The target was this segment of human ubiquitin carboxyl-terminal hydrolase 19 (USP19): LAFVKNDSYEKGPDSVVVHVYVKEICRDTSRVLFREQDFTLIFQTRDGNFLRLHPGCGPHTTFRWQVKLRNLIEPEQCTFCFTASRIDICLRKRQSQRWGGLE

The starting binder was an antibody Fv: VH: QVQLVQSGAEVKKPGASVKVSCKASGYTFTDYRIHWVRQAPGQGLEWMGRINPSGGSTKYAPRLQDRVTMTRDTSTSTVYMELSSLRSEDTAVYYCARDEIVGATEVYYFDYWGQGTTVTVSS VL: DVVMTQSPLSLPVTLGQPASISCKSSQSLVYSDGNTYLNWFQQRPGQSPRRLIYKVSNRDSGVPDRFSGSGSGTDFTLKISRVEAEDVGVYYCMQGTHWPYTFGQGTRLEIK

Co-folded model of the target and the binder:
């Protein structure tokens, strides 16, 4: 679907934090779906800079970004938060081990 | 396409137990939670609990937690709901329903429902 | 438990006319993430419930645009702009914000 600017880092032995740099997320229609070894960010946005990079898309367009993860997570212990400037995703690792990368 | 197919109708006596199955197809079974909701004749809907098939974790309505057990079999993509010590007020249609897992928040659900299983408890 | 109160409980409507169903909760349904987890379900005669509206105002896939939801806090409304014969059934609101999850009593919509 869309390429989103992102980064990630490991936060201690149990968590991976992912930042997605899209502004003005429509909270009512946006969410993150977590599965055992992937997540899918589903969102709508009014971020003009983001929308200009996706011709034919607008504020009512639903974007999807799916990431296949290097290791297993606990879906029911993951969280996400929409801020003014980005989306923060916290993945709870199933096993306390270093991943060395998100994917 | 997503389907949830439930086992057939049951007639039980007070004090017995009933075990209703819900077989999932058309999606990855371990990616979604399964909830159970019942509807007594002429009444509204009552949420009973849910199970996450990936690890088998459960959460039950406080009113029923002493009597309800939910299990799953990932090899057959099937969830089971067992209700024990049956009473006449347990007479109802029992539905399974699917929801998405959106992390620690358990508030986004019920996009697909099973056809319902009638359980009748009579003396 | 959060009590969800619907009104009216019985709603006879002439075909082609609008319908409006109220749902009130005994507590605010605004969750700590800022979202409001108020959902609407339709149960046609002899069928399983079907999700119509999630998070107050978002129509589910395949739901006609004559259905709309609105409200905030503790007061919510489902509207049907032009009732059609296929809309006959019982409509439930449901809250997913507070443990345990609870439904309204239902509103039976009929064609008069």
């Amino acid at each position: 679907l869309a390429f989103v600017k992102n980064d990630s880092y490991e936060k201690g032995p149990d968590s991976v934090v992912v930042h997605v740099y899209v502004k003005e997320i429509c909270r009512d229609t946006s969410r993150v779906l977590f599965r055992e070894q992937d997540f899918t960010l589903i969102f709508q946005t009014r971020d003009g800079n983001f929308l200009r990079l996706h011709p034919g898309c607008g504020p009512h367009t639903t974007f999807r970004w799916q990431v296949k993860l290097r290791n297993l997570i606990e879906p029911e212990q993951c969280t996400f938060c929409f801020t003014a400037s980005r989306i923060d995703i916290c993945l709870r690792k199933r096993q306390s081990q270093r991943w060395g990368g998100l994917e | 396409q997503v389907q949830l197919v439930q086992s057939g109708a049951e007639v039980k006596k007070p004090g017995a137990s009933v075990k209703v199955s819900c077989k999932a197809s058309g999606y990855t079974f371990t990616d979604y939670r399964i909830h159970w909701v019942r509807q007594a004749p002429g009444q509204g809907l009552e949420w009973m609990g849910r199970i996450n098939p990936s690890g088998g974790s459960t959460k039950y309505a406080p009113r029923l937690q002493d009597r309800v057990t939910m299990t799953r079999d990932t090899s057959t993509s099937t969830v089971y709901m067992e209700l024990s010590s049956l009473r006449s007020e347990d007479t109802a249609v029992y539905y399974c329903a699917r929801d998405e897992i959106v992390g620690a928040t358990e508030v986004y659900y019920f996009d697909y429902w099973g056809q319902g299983t009638t359980v009748t408890v009579s003396s | 438990d959060v009590v969800m109160t619907q009104s009216p409980l019985s709603l006879p409507v002439t075909l082609g006319q609008p319908a409006s169903i109220s749902c009130k909760s005994s507590q605010s349904l605004v969750y700590s993430d800022g979202n409001t987890y108020l959902n609407w379900f339709q149960q046609r005669p002899g069928q399983s419930p079907r999700r119509l509206i999630y998070k107050v105002s978002n129509r589910d896939s395949g739901v006609p645009d004559r259905f709309s939801g609105s409200g905030s806090g503790t007061d919510f409304t489902l509207k049907i702009s032009r009732v059609e014969a296929e809309d006959v059934g019982v409509y439930y609101c449901m809250q997913g914000t507070h443990w345990p999850y609870t439904f309204g009593q239902g509103t039976r919509l009929e064609i008069k």

The site centred on two stretches of the target. Arg27 to Glu36 mixed charged side chains with hydrophobic ones such as Leu33 and Phe34, while Pro75 to Phe82 ran from helical Glu76 into a strand bearing Phe80 and Phe82. Residues are numbered sequentially along each chain, not by an antibody scheme. All structures and binding outcomes here were computed, not measured.

## Variant 1

Heavy-chain Arg33Tyr + Ile101Leu, in CDR-H1 and CDR-H3, left predicted binding as poor as at the start. Neither antibody could be placed reliably on the target, so there were no contacts to compare. The starting sequence remained the working design.

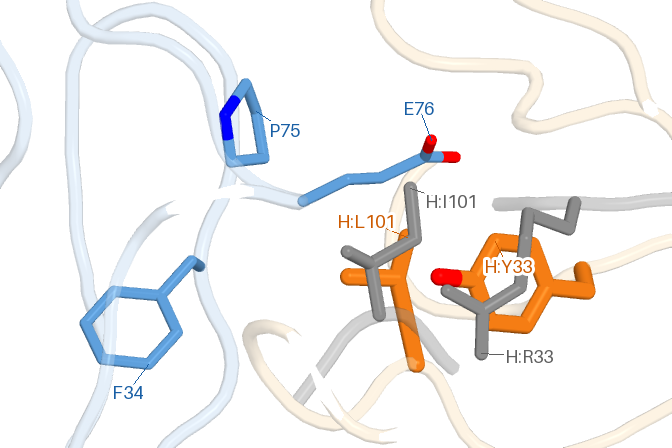
Heavy-chain Arg33Tyr + Ile101Leu, with old side chains in gray, new ones in orange, and target Phe34, Pro75 and Glu76 in blue. In every panel, a dashed line is a polar contact in that particular model; the text goes by what most predictions agree on, which may be fewer bonds.

## Variant 2

Heavy-chain Arg33Tyr + Ala104Tyr was no more likely to bind, by the model. With a large aromatic side chain added to CDR-H3, the antibody still had no convincing position, and the pair was dropped.

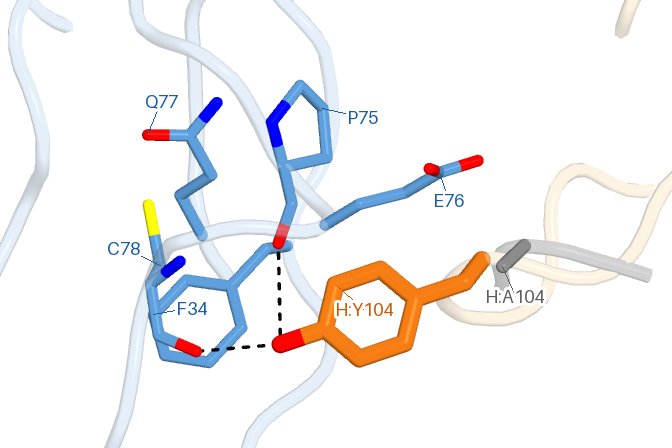
Heavy-chain Ala104Tyr with target Phe34 and Pro75 to Cys78, the old binder overlaid on the new pose.

## Variant 3

With heavy-chain Arg33Tyr + Ser54Arg, predicted affinity stayed equally low. Moving a positive charge from CDR-H1 to CDR-H2 produced no defined interface, and the working design was unchanged.

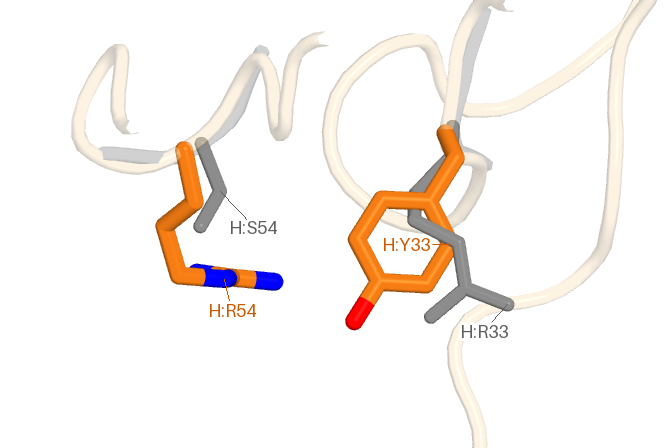
Heavy-chain Arg33Tyr + Ser54Arg, the old binder overlaid on the new pose, with no target residue near enough to draw.

## Variant 4

Heavy-chain Arg33Tyr + Ser57Tyr was predicted to bind more tightly and became the working design. The antibody now took up a defined position, with heavy-chain Tyr33 lying against target Glu76 and heavy-chain Tyr57 just grazing it. The backbone of heavy-chain Ala104 hydrogen-bonded to the target backbone at Glu76 and Cys78.

The Tyr33 ring may have offered a firm surface for the glutamate's carbon chain. It had not sufficed with its earlier partners, however, and neither substitution was tested alone.

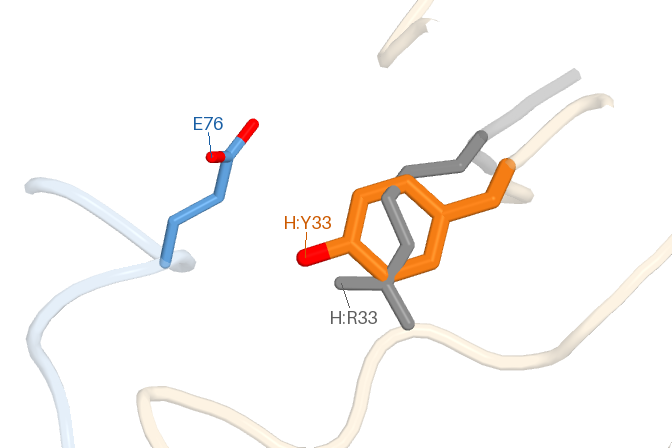
Heavy-chain Arg33Tyr beside target Glu76.

## Variant 5

Heavy-chain Tyr57Ser + Thr105Phe was predicted to impair binding severely and was discarded. Tyr57 had only brushed target Glu76, and Thr105 had made no lasting contact, yet the model could no longer position the antibody with confidence. The old contacts did not explain so large a loss.

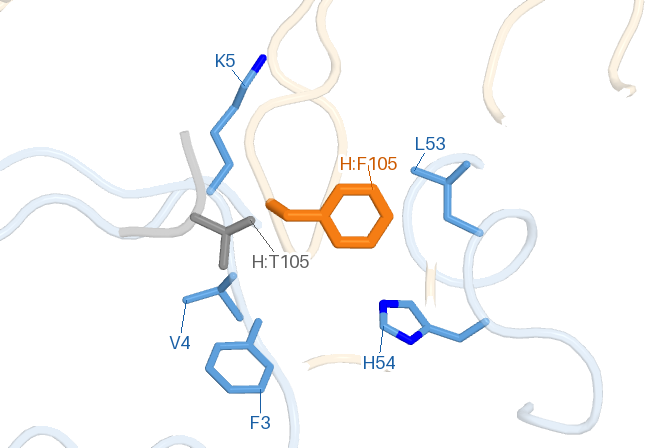
Heavy-chain Thr105Phe with target Phe3, Val4, Lys5, Leu53 and His54, the old binder overlaid on the new pose.

## Variant 6

Light-chain Asp33Trp + Lys55Ser left predicted affinity about the same. The Asp33 backbone had hydrogen-bonded to target Arg27, whereas the tryptophan rested on target Thr79. Lys55 had bonded to the target backbone at Arg27 and Asp28, whereas the shorter serine made no consistent contact.

The antibody also shifted. Heavy-chain Tyr33 and Asn52 lost their contacts with target Glu76, while heavy-chain Asp31 gained packing against target Leu33 and a salt bridge to target Arg64. Gains and losses may have cancelled, and variant 4 remained the working design.

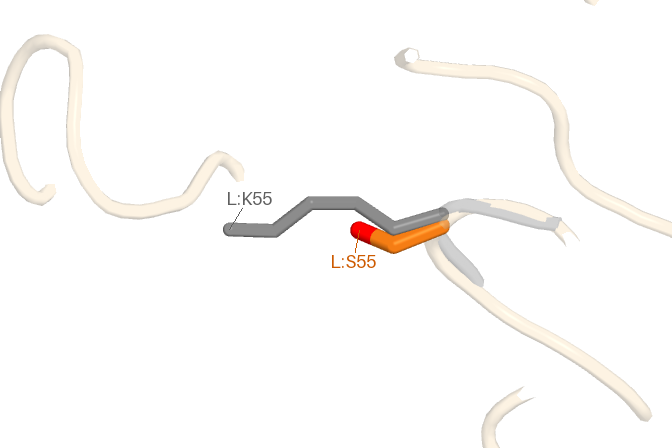
Light-chain Lys55Ser, the old binder overlaid on the new pose, with no target residue near enough to draw.

## Variant 7

Heavy-chain Tyr57Ser + Ala104Thr + Thr105Tyr was predicted to bind more weakly and was not kept. Besides making its backbone bonds, Ala104 had sat against target Gln77; the variant had no reliable placement. A branched threonine might crowd that close approach, but the other substitutions could also have been responsible.

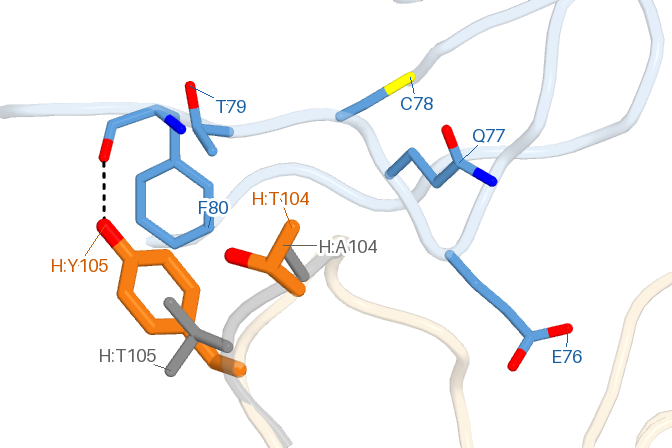
Heavy-chain Ala104Thr + Thr105Tyr with target Glu76 to Phe80.

## Variant 8

Heavy-chain Tyr57Ser + Ala104Pro was predicted to destabilize the complex greatly, and no defined interface remained. Proline lacks a backbone NH and restricts the chain's shape, so it may have disrupted the pairing with target Glu76 and Cys78. As in variants 5 and 7, the loss of Tyr57 clouded that reading. Variant 4 was retained.

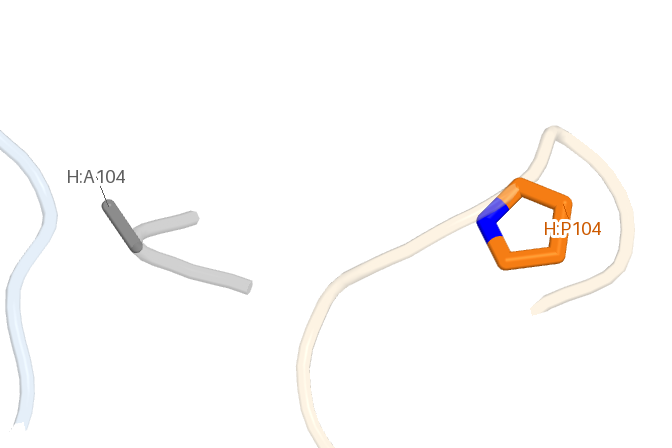
Heavy-chain Ala104Pro, the old binder overlaid on the new pose, with no target residue in drawing range.

## Variant 9

Heavy-chain Tyr57Ser + light-chain Asn35Phe was predicted to improve binding, and both were carried forward. Where tyrosine had skimmed target Glu76, the small serine hydrogen-bonded to it. In CDR-L1, Asn35 had leaned on target Arg27, and the broader phenylalanine covered Asp28 as well.

Elsewhere, heavy-chain Asp31 gained a salt bridge to target Arg35, and light-chain Lys55 lost its bond to the target Arg27 backbone. Since Ser57 had also appeared in several poor variants, the ring's wider coverage was a plausible contributor, though its effect was not isolated.

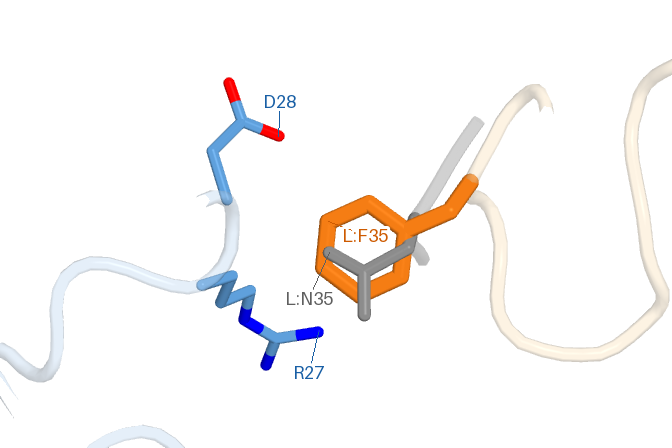
Light-chain Asn35Phe beside target Arg27 and Asp28.

## Variant 10

Predicted affinity was lower with light-chain Phe35Asn + Asn58Arg. The restored asparagine hydrogen-bonded to the target backbone at Arg27 and Asp28 and still lay against Asp28, but lacked the ring's packing on Arg27. Arg58 settled on target Thr29, which Asn58 had scarcely reached. The new polar bonds may not have made up for the aromatic surface, or the added positive charge may have been unfavorable. Variant 9 stayed the working design.

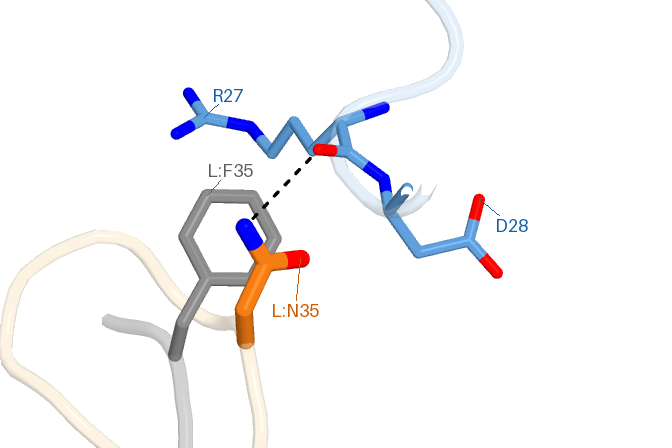
Light-chain Phe35Asn beside target Arg27 and Asp28.

## Variant 11

Heavy-chain Thr105Phe + light-chain Phe35Tyr + light-chain Trp99Leu was predicted to bind slightly more weakly and was set aside. Unlike the threonine, Phe105 lay against target Thr79 and Phe80. Tyr35 kept contact with target Arg27 but not Asp28, which light-chain Asn58 now met. Neither residue at light-chain position 99 engaged the target steadily.

Heavy-chain Tyr33 and Ala104 lost their contacts with target Glu76, as did heavy-chain Ser54 with target Glu36. These losses may have narrowly outweighed the new packing.

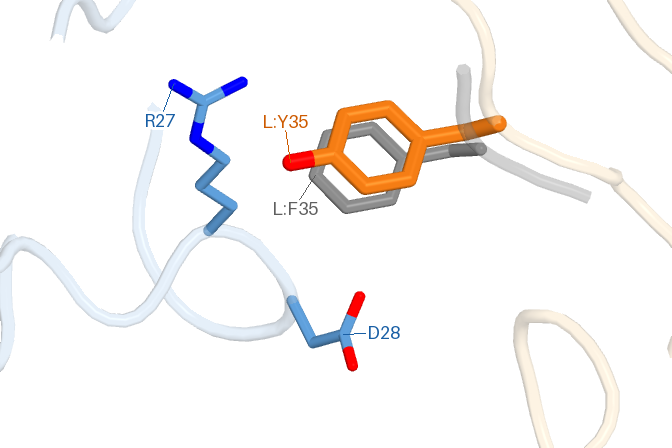
Light-chain Phe35Tyr beside target Arg27 and Asp28.

## Variant 12

Heavy-chain Glu106Pro was predicted to stabilize the complex and entered the working design. Glu106 had held a negative charge close to target Glu76. Proline made no lasting target contact, so the benefit probably came from removing that repulsion, perhaps helped by a stiffer CDR-H3.

Heavy-chain Tyr109 gained packing against target Arg31. Meanwhile, heavy-chain Asp31 lost its salt bridge to target Arg35, and heavy-chain Ala104 its contact with target Gln77.

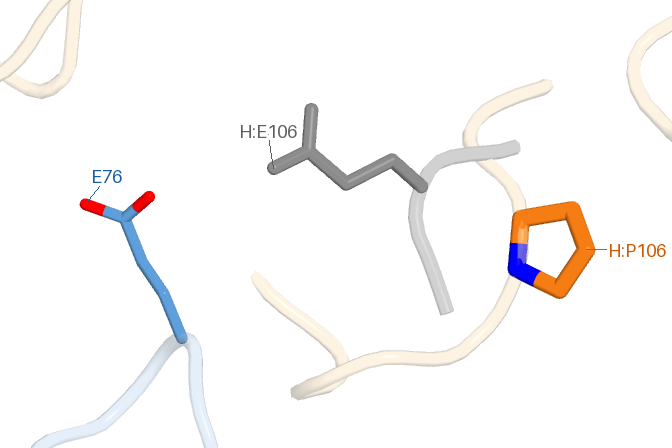
Heavy-chain Glu106Pro with target Glu76.

## Variant 13

Heavy-chain Asn52His + heavy-chain Pro106Glu + light-chain Phe35Asn was far less likely to bind, by the model, and was rejected. Asn52 had hydrogen-bonded to target Glu76, and Phe35 had by now covered target Arg27, Asp28 and Phe82. No trustworthy arrangement survived. Renewed repulsion, the missing ring and the bulkier histidine could each have contributed.

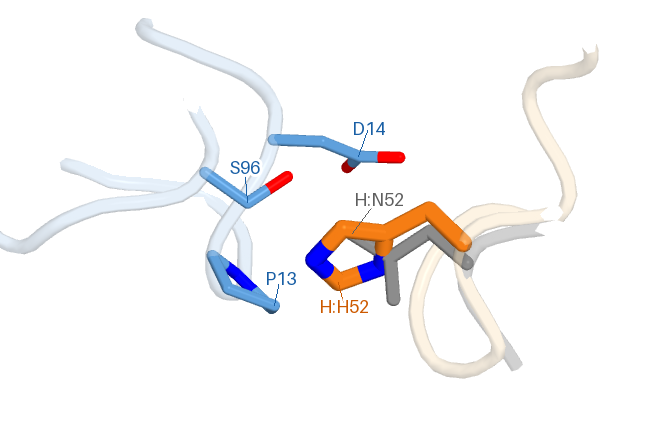
Heavy-chain Asn52His with target Pro13, Asp14 and Ser96, the old binder overlaid on the new pose.

## Variant 14

With heavy-chain Pro106Glu + light-chain Asp33Glu + light-chain Phe35Asn, predicted affinity was much lower, and the working design stood. The antibody again lacked a dependable position. Asp33 had made no steady contact, so suspicion fell on the reversions shared with variant 13, although the longer glutamate at light-chain position 33 could not be cleared.

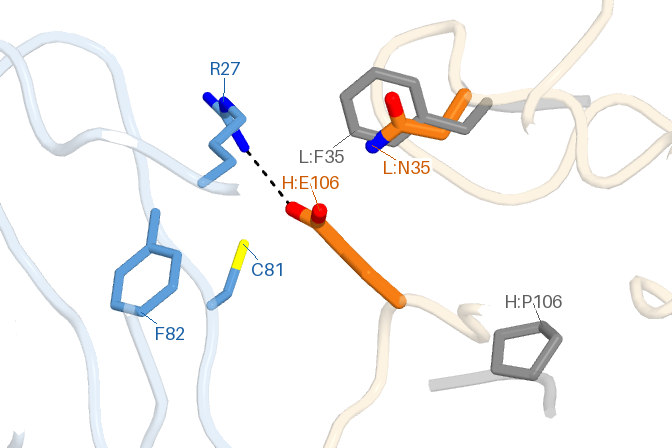
Light-chain Phe35Asn + heavy-chain Pro106Glu with target Arg27, Cys81 and Phe82, the old binder overlaid on the new pose.

## What the predictions favored

Variant 12 was the best design, differing from the start by heavy-chain Arg33Tyr + heavy-chain Glu106Pro + light-chain Asn35Phe. It was predicted to bind far more tightly than the start, with moderate confidence in its interface.

Its sequence was: VH: QVQLVQSGAEVKKPGASVKVSCKASGYTFTDYYIHWVRQAPGQGLEWMGRINPSGGSTKYAPRLQDRVTMTRDTSTSTVYMELSSLRSEDTAVYYCARDEIVGATPVYYFDYWGQGTTVTVSS VL: DVVMTQSPLSLPVTLGQPASISCKSSQSLVYSDGFTYLNWFQQRPGQSPRRLIYKVSNRDSGVPDRFSGSGSGTDFTLKISRVEAEDVGVYYCMQGTHWPYTFGQGTRLEIK

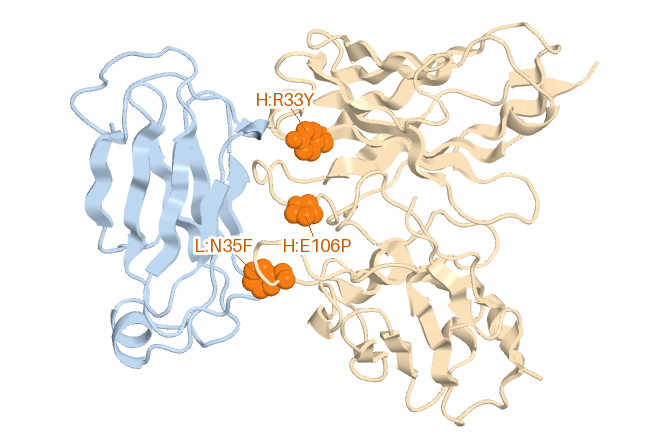
The whole final complex, with the target in pale blue, the binder in pale orange and side chains changed from the start as orange spheres.

The predictions favored surrounding target Glu76 with complementary heavy-chain side chains: an aromatic ring at 33, a salt-bridging arginine at 50, small hydrogen-bond donors at 52 and 57, and uncharged proline at 106. Only that last substitution was tested alone.

In the rest of heavy-chain CDR-H3, the favored design paired backbone with backbone, Ile101 with target Phe34 and Ala104 with target Cys78. Heavy-chain Glu100, Val102 and Tyr109 met target Arg31 with opposite charge, packing and hydrogen bonding. On the light chain, the model preferred phenylalanine at 35, against target Arg27, Asp28 and Phe82.

The clearest thing to avoid was an acidic side chain at heavy-chain 106, near target Glu76. More tentatively, because they came with other changes, the predictions disfavored replacing heavy-chain Ala104 with proline or threonine, heavy-chain Asn52 with histidine, or light-chain Phe35 with asparagine.